# Reading a minibinder interface on a CENP-V/GFA protein

Let us begin with the surface the binder covered. Our target was a CENP-V/GFA domain-containing protein from Pseudomonadota, and the site was a largely nonpolar patch of strands and loops, with a few polar groups and the tail of the chain. An 80-residue minibinder lay against it, using mainly two helices. All structures and binding effects here were inferred by computation, and none was observed in an experiment.

The target sequence: MSEAKSGGCLCGKVRYSVVADPAMAVNCHCKNCQRQSGSAFSTIIGVPDGSVSIEGEYKTYEDHGESGQEVLRDFCGNCGSPLFNRVAATPGLIWIKVGTLDDTADFTPAMHLWTKSKQHWLDLAGATAFETNPV

The starting binder: GLDPEERLRLATEFLAKMVYYLIRYNGATDERVLAIMESMGFTERRRRALMRVFRRYYDDVRSGRMSANELIRLFLRALQ

Backbone model:
């Protein structure tokens, strides 16, 4: 069962609450996720947008994903923290950057996506992985 | 990697959970669920089978009469 979670940007100006199932987190290794996060991959969790409450103002960068679909990349305009992705390919969901959650102790990503772009030094240790999409 | 049957099973379980939560918290249209299935790479035959389950059990999921595990089992059976 999903449960209430909270999070926010580095500076605290944007805060949110969400009902999320930690088992639904995924790691995306696509180049856009690497660039947006400034990291080897982005850990994200997709939740119904109706389960999210956001306080504070954020900025949005309009982009396109690896598949060519529109991706709206929401971030704090003050500190730059990436917070949410709204993806045309998964309408009705908002994808939250798991690293912005206050408590992540129970998160175990279910799968790795876009491993064709994975940084070579990462060892996924037999985790469920897909070169692009799951099927 | 995983063999093809296991990959399909895991993707289908993940899809079923996603659809369950969409129905419970937002409600979901056929178009939204189809878009998600397409983005995950499900074939047209598989999407049709899964959509039959989605439509048949929508009200049970929306009302809370059906659990996530029950929807997962129904999705998996539809692809056998």
């Amino acid at each position: 069962m999903s449960e209430a979670k909270s999070g926010g940007c580095l500076c605290g100006k944007v805060r949110y609450s969400v009902v999320a199932d930690p088992a639904m987190a995924v790691n995306c290794h696509c180049k856009n996720c690497q660039r947006q996060s400034g990291s080897a991959f982005s850990t994200i969790i997709g939740v119904p947008d109706g389960s999210v409450s956001i306080e504070g103002e954020y900025k949005t960068y309009e982009d396109h994903g690896e598949s060519g679909q529109e991706v709206l990349r929401d971030f704090c305009g003050n500190c730059g923290s990436p917070l949410f992705n709204r993806v045309a390919a998964t309408p009705g969901l908002i994808w939250i950057k798991v690293g912005t959650l206050d408590d992540t102790a129970d998160f175990t990503p279910a799968m790795h996506l876009w491993t064709k772009s994975k940084q070579h030094w990462l060892d996924l240790a037999g985790a469920t992985a897909f070169e692009t999409n799951p099927v | 990697g995983l063999d093809p049957e296991e990959r399909l099973r895991l993707a289908t379980e993940f899809l079923a959970k996603m659809v369950y939560y969409l129905i419970r918290y937002n409600g979901a249209t056929d178009e939204r669920v189809l878009a998600i299935m397409e983005s995950m790479g499900f074939t047209e035959r598989r999407r049709r089978a899964l959509m039959r389950v989605f439509r048949r059990y929508y009200d049970d999921v929306r009302s809370g009469r059906m659990s996530a595990n029950e929807l997962i089992r129904l999705f998996l059976r539809a692809l056998q």

Binder helix 1 ran from R7, beside target F130, through F14 and M18 at target M24, to L22, Y25 and N26 around target P48. Helix 2 followed the target's A89 to G92 loop and reached its tail. A script chose the edits, making each variant from the best design so far.

## The two ends of helix 1

The predicted binding call for our first variant, L22N with N26Y, was a large loss. Binder L22 had rested against target P48, G92 and L93, while N26 hydrogen-bonded to target D49 and the backbone of G50 and G92. The variant could not be placed reliably. A polar amide in a greasy spot and a bulky ring at a hydrogen-bonding site were both plausible causes.

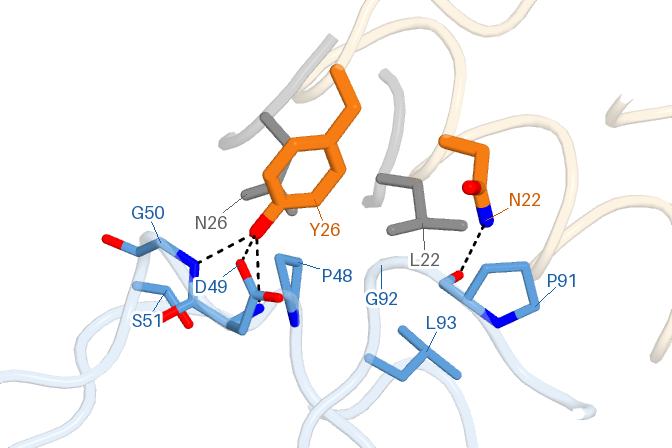
L22N and N26Y near target P48, D49, G92 and L93, with old side chains in gray, new ones in orange and target residues in blue. Each close-up shows one of several predicted models, with close polar atoms joined by dashes; the description keeps to bonds found in a majority of the models.

Modelled binding with L22Y and Y25S worsened. The new tyrosine only grazed target P91 and G92. Binder Y25 had covered target V19, P48 and S51, whereas the little serine scarcely reached P48. Binder Y21 also lost its hydrogen bond to target D21, so the disturbance seemed to spread along the helix.

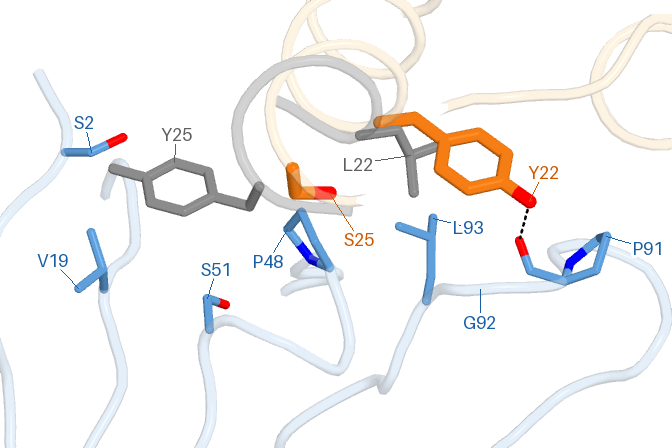
L22Y and Y25S beside target V19, P48, S51, P91 and G92.

Against the target, the variant with R7F and F42M was predicted to perform far worse than the best design so far. Binder R7 had leaned on target F130, and F42, in the loop after helix 2, on target V135. With no trustworthy arrangement to inspect, I could not assign the loss to either edit.

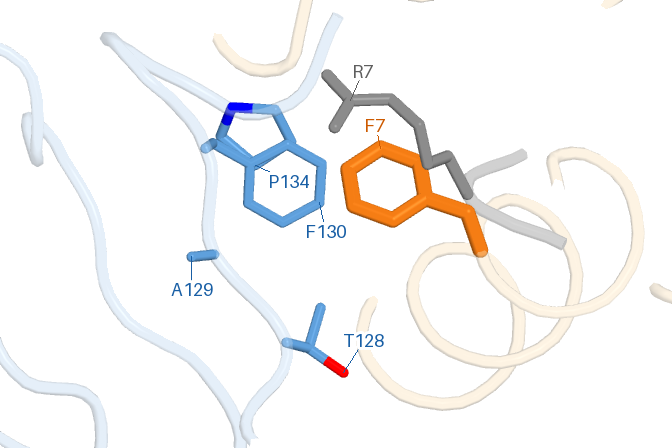
R7F beside target T128, A129, F130 and P134.

For L2V with L22K, the computed call was a large loss. Binder L2, in the opening loop, had touched target T128, and the new contacts could not be established. I suspected the lysine, since burying a charge beside target P48 and L93 would be costly, but this pair did not isolate it.

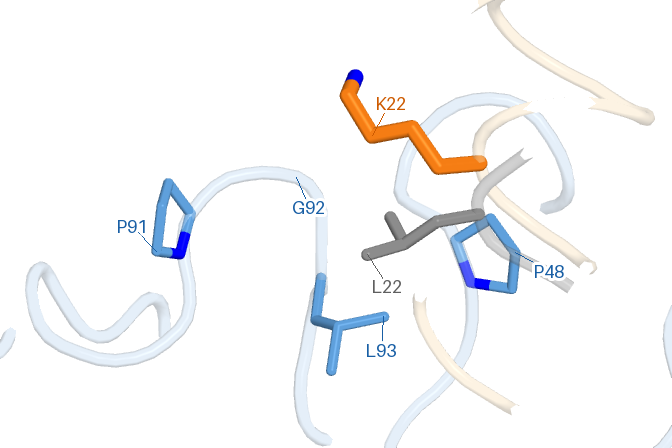
L22K among target P48, P91, G92 and L93.

## The middle of each helix

Predicted binding with I36W alone worsened sharply. This helix 2 isoleucine had sat against target T90, and with tryptophan no dependable complex emerged. The likely reading was that a broad double ring could not fit where the helix met the target loop.

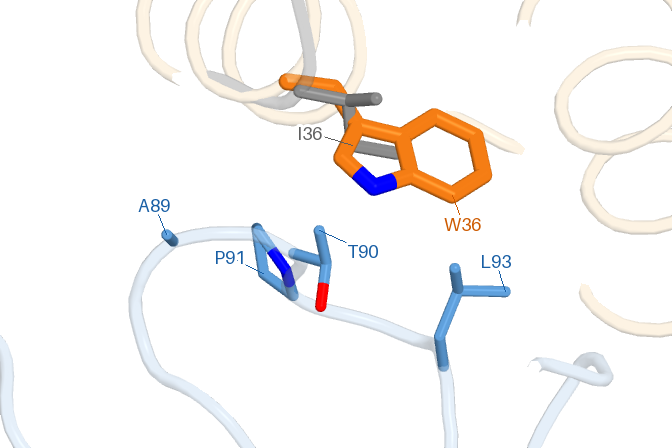
I36W next to target A89, T90, P91 and L93.

The variant carrying F14Q and M40L performed worse in the predictions than the best design so far. Binder F14 had spanned target M24, V26, A110 and M111, and glutamine kept only the methionines. On helix 2, L40 preserved both the contact with target P134 and the backbone hydrogen bond to V135. That pointed toward the missing aromatic ring, without proving it responsible.

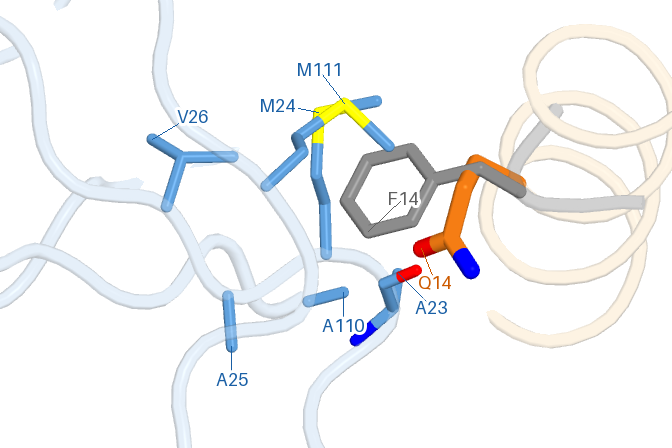
F14Q facing target M24, V26, A110 and M111.

The predicted call for K17R was a gain. Lysine, midway along helix 1, had lain against target M24. Arginine kept that contact, added target A23 and formed a salt bridge with target D21. Both side chains are positive, so the benefit probably came from arginine's longer reach and broader charged group. K17R was carried forward.

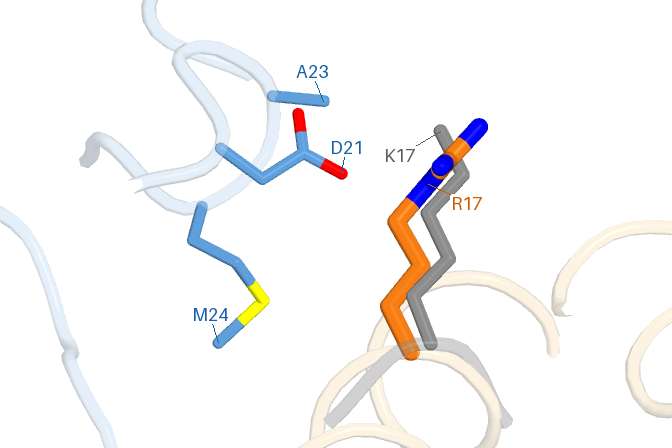
K17R with target D21, A23 and M24.

## The opening loop and the central face

With L2I, modelled binding held about level. In the best design so far, binder L2 only brushed target T128, while isoleucine settled against both T128 and F130. Extra contact at this edge apparently counted for little, and leucine stayed.

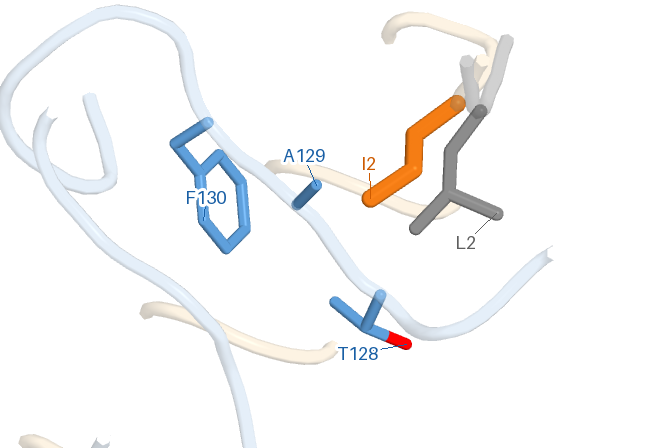
L2I alongside target T128, A129 and F130.

The R17W and I36N variant was computed to fare far worse than the best design so far, and its position on the target was uncertain. Tryptophan had no charge to offer target D21, and asparagine put a polar group where isoleucine had met target T90 and P91. Either change could have mattered.

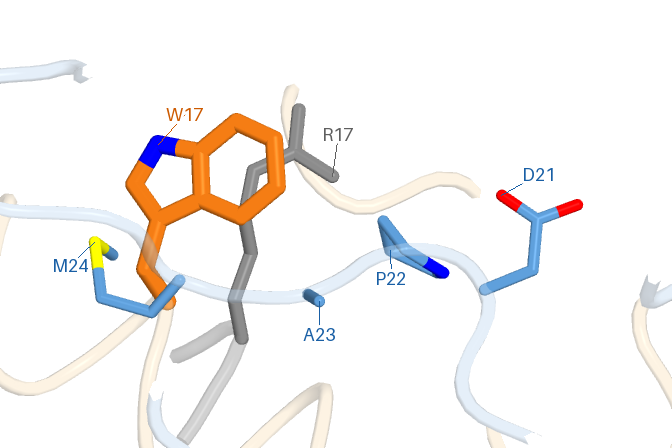
R17W near target D21, P22, A23 and M24.

For F14I, the binding prediction was a large loss. The binder's ring had been touching target M24, V26, W95 and M111, but isoleucine reached only M111, and binder L10 came away from target T128. Notice that the replacement was still hydrophobic. This patch seemed to need the length and flat face of phenylalanine as well.

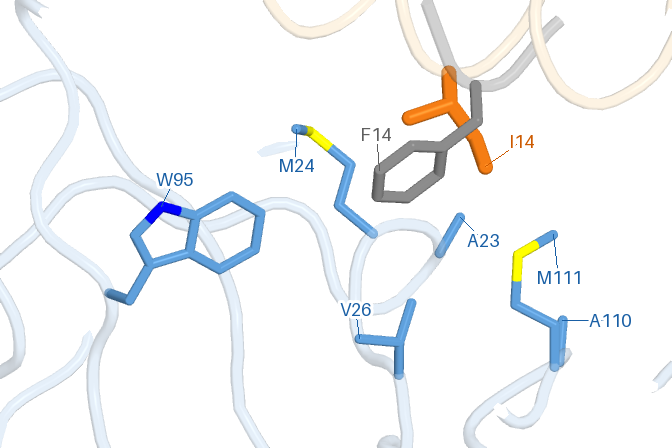
F14I amid target M24, V26, W95 and M111.

## Around the target's P91 loop

Computed binding with L2N and I36Y fell steeply. Binder N2 made only glancing contact with target A129. Y36 stayed against target T90 and P91 and even hydrogen-bonded to the P91 backbone, but binder M40 lost its backbone bond to target V135, and Y21 left target M24. Perhaps the larger ring shifted helix 2, although the two edits were not separated.

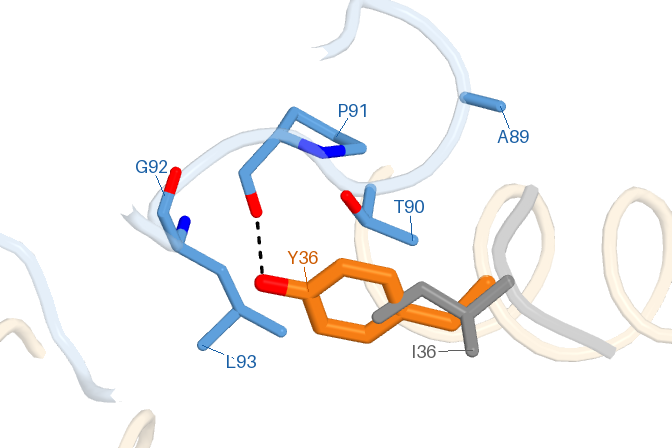
I36Y along target A89, T90, P91 and G92.

Against the target, L22Q was predicted to do far worse than the best design so far. Leucine had nestled against target G92 and L93. Glutamine kept L93 and gained a hydrogen bond to the target's P91 backbone, while binder Y21 lost touch with target M24. The new bond presumably did not repay the cost of taking an amide out of water. The earlier variants with asparagine, tyrosine or lysine here also fitted a preference for a compact, nonpolar side chain.

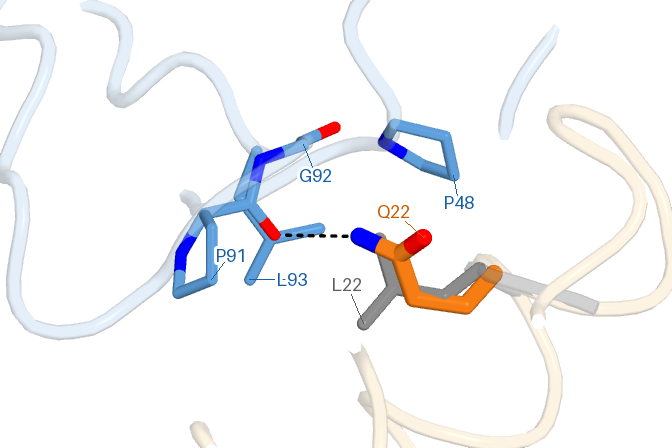
L22Q beside target P48, P91, G92 and L93.

The modelled call for R32F was a loss. On helix 2, phenylalanine lay against target P91 and G92 just as arginine had, and the only contact to disappear was between binder Y21 and target M24. The contacts did not really explain this one.

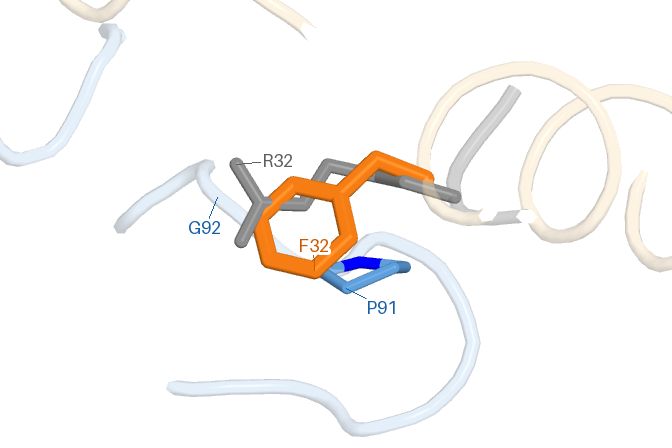
R32F over target P91 and G92.

## The start of helix 1

Predicted binding with R7K improved. Lysine kept arginine's contact with target F130 and added a hydrogen bond to the backbone of target A129, which the shorter side chain may have been better placed to reach. This was the reverse of the swap at binder position 17, suggesting that local geometry decided between the two positive residues. R7K was carried forward alongside K17R.

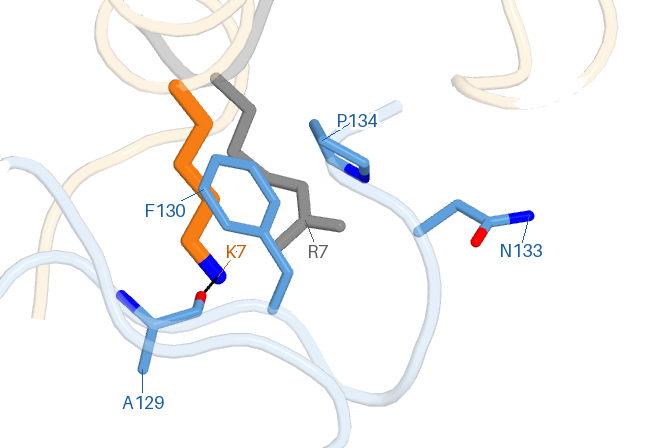
R7K near target A129, F130, N133 and P134.

The L10A variant performed, by computation, about on par with the best design so far. Leucine had rested on target T128, whereas alanine merely skimmed T128 and M111, and binder A11 lost contact with target P134. Bulk at position 10 therefore seemed dispensable, but the edit was not kept.

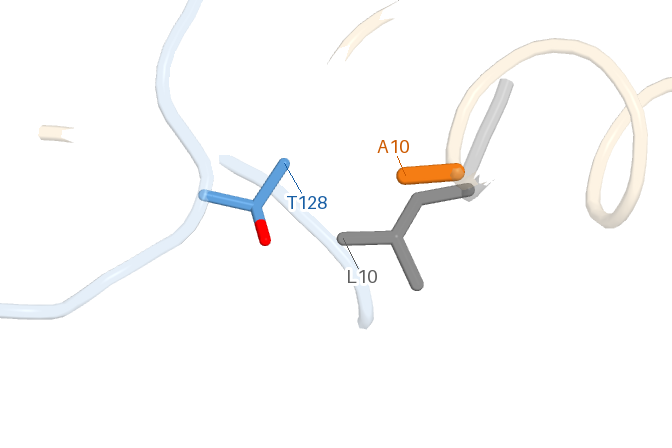
L10A opposite target T128.

## Along both helices

The computed call for I36L was a loss. Both isomers touched target T90, but with leucine, binder S39 lost its backbone hydrogen bond to target N133, and A11 again left target P134. Moving the branch point may have changed how helix 2 sat. Together with the tryptophan, asparagine and tyrosine variants, this suggested a site sensitive to exact shape.

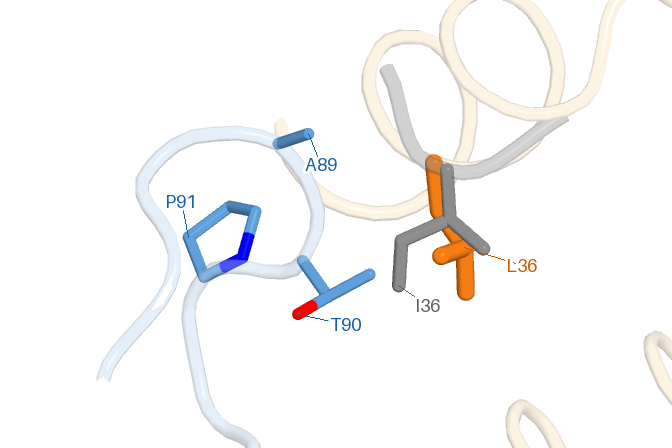
I36L against target A89, T90 and P91.

Modelled binding with K7F and F14M worsened greatly, and no reliable placement was found. Phenylalanine at binder position 7 could not supply lysine's hydrogen bond to target A129, and flexible methionine replaced the ring facing target M24, V26, W95 and M111. Both changes echoed earlier losing variants, so neither could be singled out.

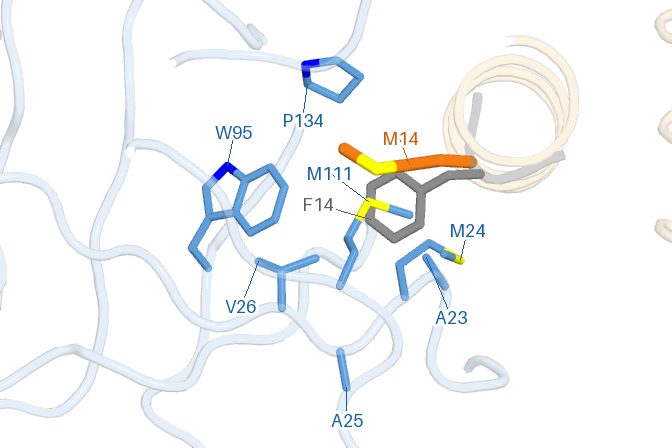
F14M among target M24, V26, W95 and M111.

Against the target, the variant with R32M and A35T was predicted to perform better than the best design so far. On helix 2, methionine kept arginine's contact with target P91 but gave up G92. Threonine retained alanine's contact with P91 and extended to target A89. Modest, uncharged side chains may have suited this mostly nonpolar loop, though the credit belonged to the pair. Both edits were kept.

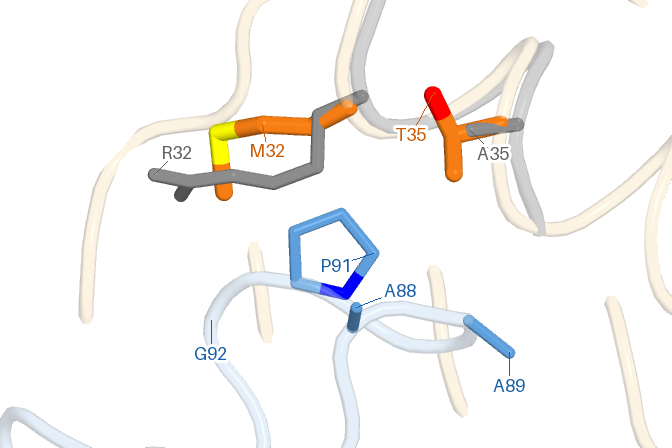
A35T and R32M beside target A88, A89, P91 and G92.

## The whole interface

The best design overall combined R7K, K17R, R32M and A35T. Its predicted binding ranked far above that of the start, and its interface was modelled with confidence.

Its sequence: GLDPEEKLRLATEFLARMVYYLIRYNGATDEMVLTIMESMGFTERRRRALMRVFRRYYDDVRSGRMSANELIRLFLRALQ

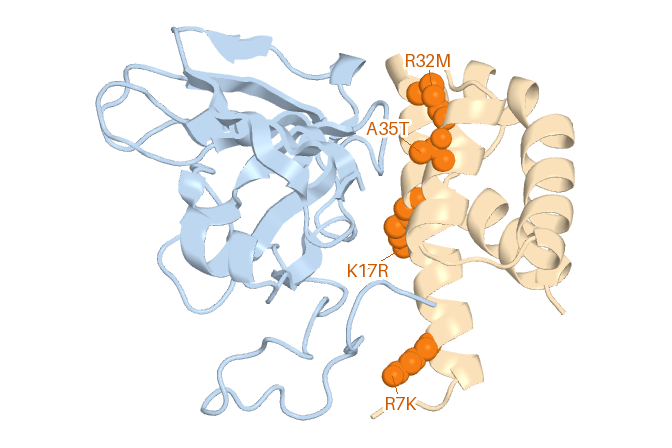
The whole final complex, with the target in pale blue, the binder in pale orange and side chains that differ from the start as orange spheres.

So what did this target want from a binder? The predictions favored a closely fitted hydrophobic center: an aromatic F14 against target M24, V26, W95 and M111, a nonpolar L22 against target G92 and L93, and a beta-branched I36 against target T90 and P91. Binder M18, Y21, Y25 and N26 extended that surface with packing and hydrogen bonds, although none was edited alone.

Around that center, the predictions favored arginine at binder position 17, within reach of target D21, and lysine at position 7 beside target F130, though the lysine's hydrogen bond was absent from the final model. Along the target's P91 loop they favored binder M32 and T35 together, while positions 2 and 10 tolerated isoleucine and alanine respectively. They argued against removing the ring at 14, putting polar groups at 22, placing phenylalanine at 32, and enlarging or reshaping 36, even when the replacement offered a new hydrogen bond.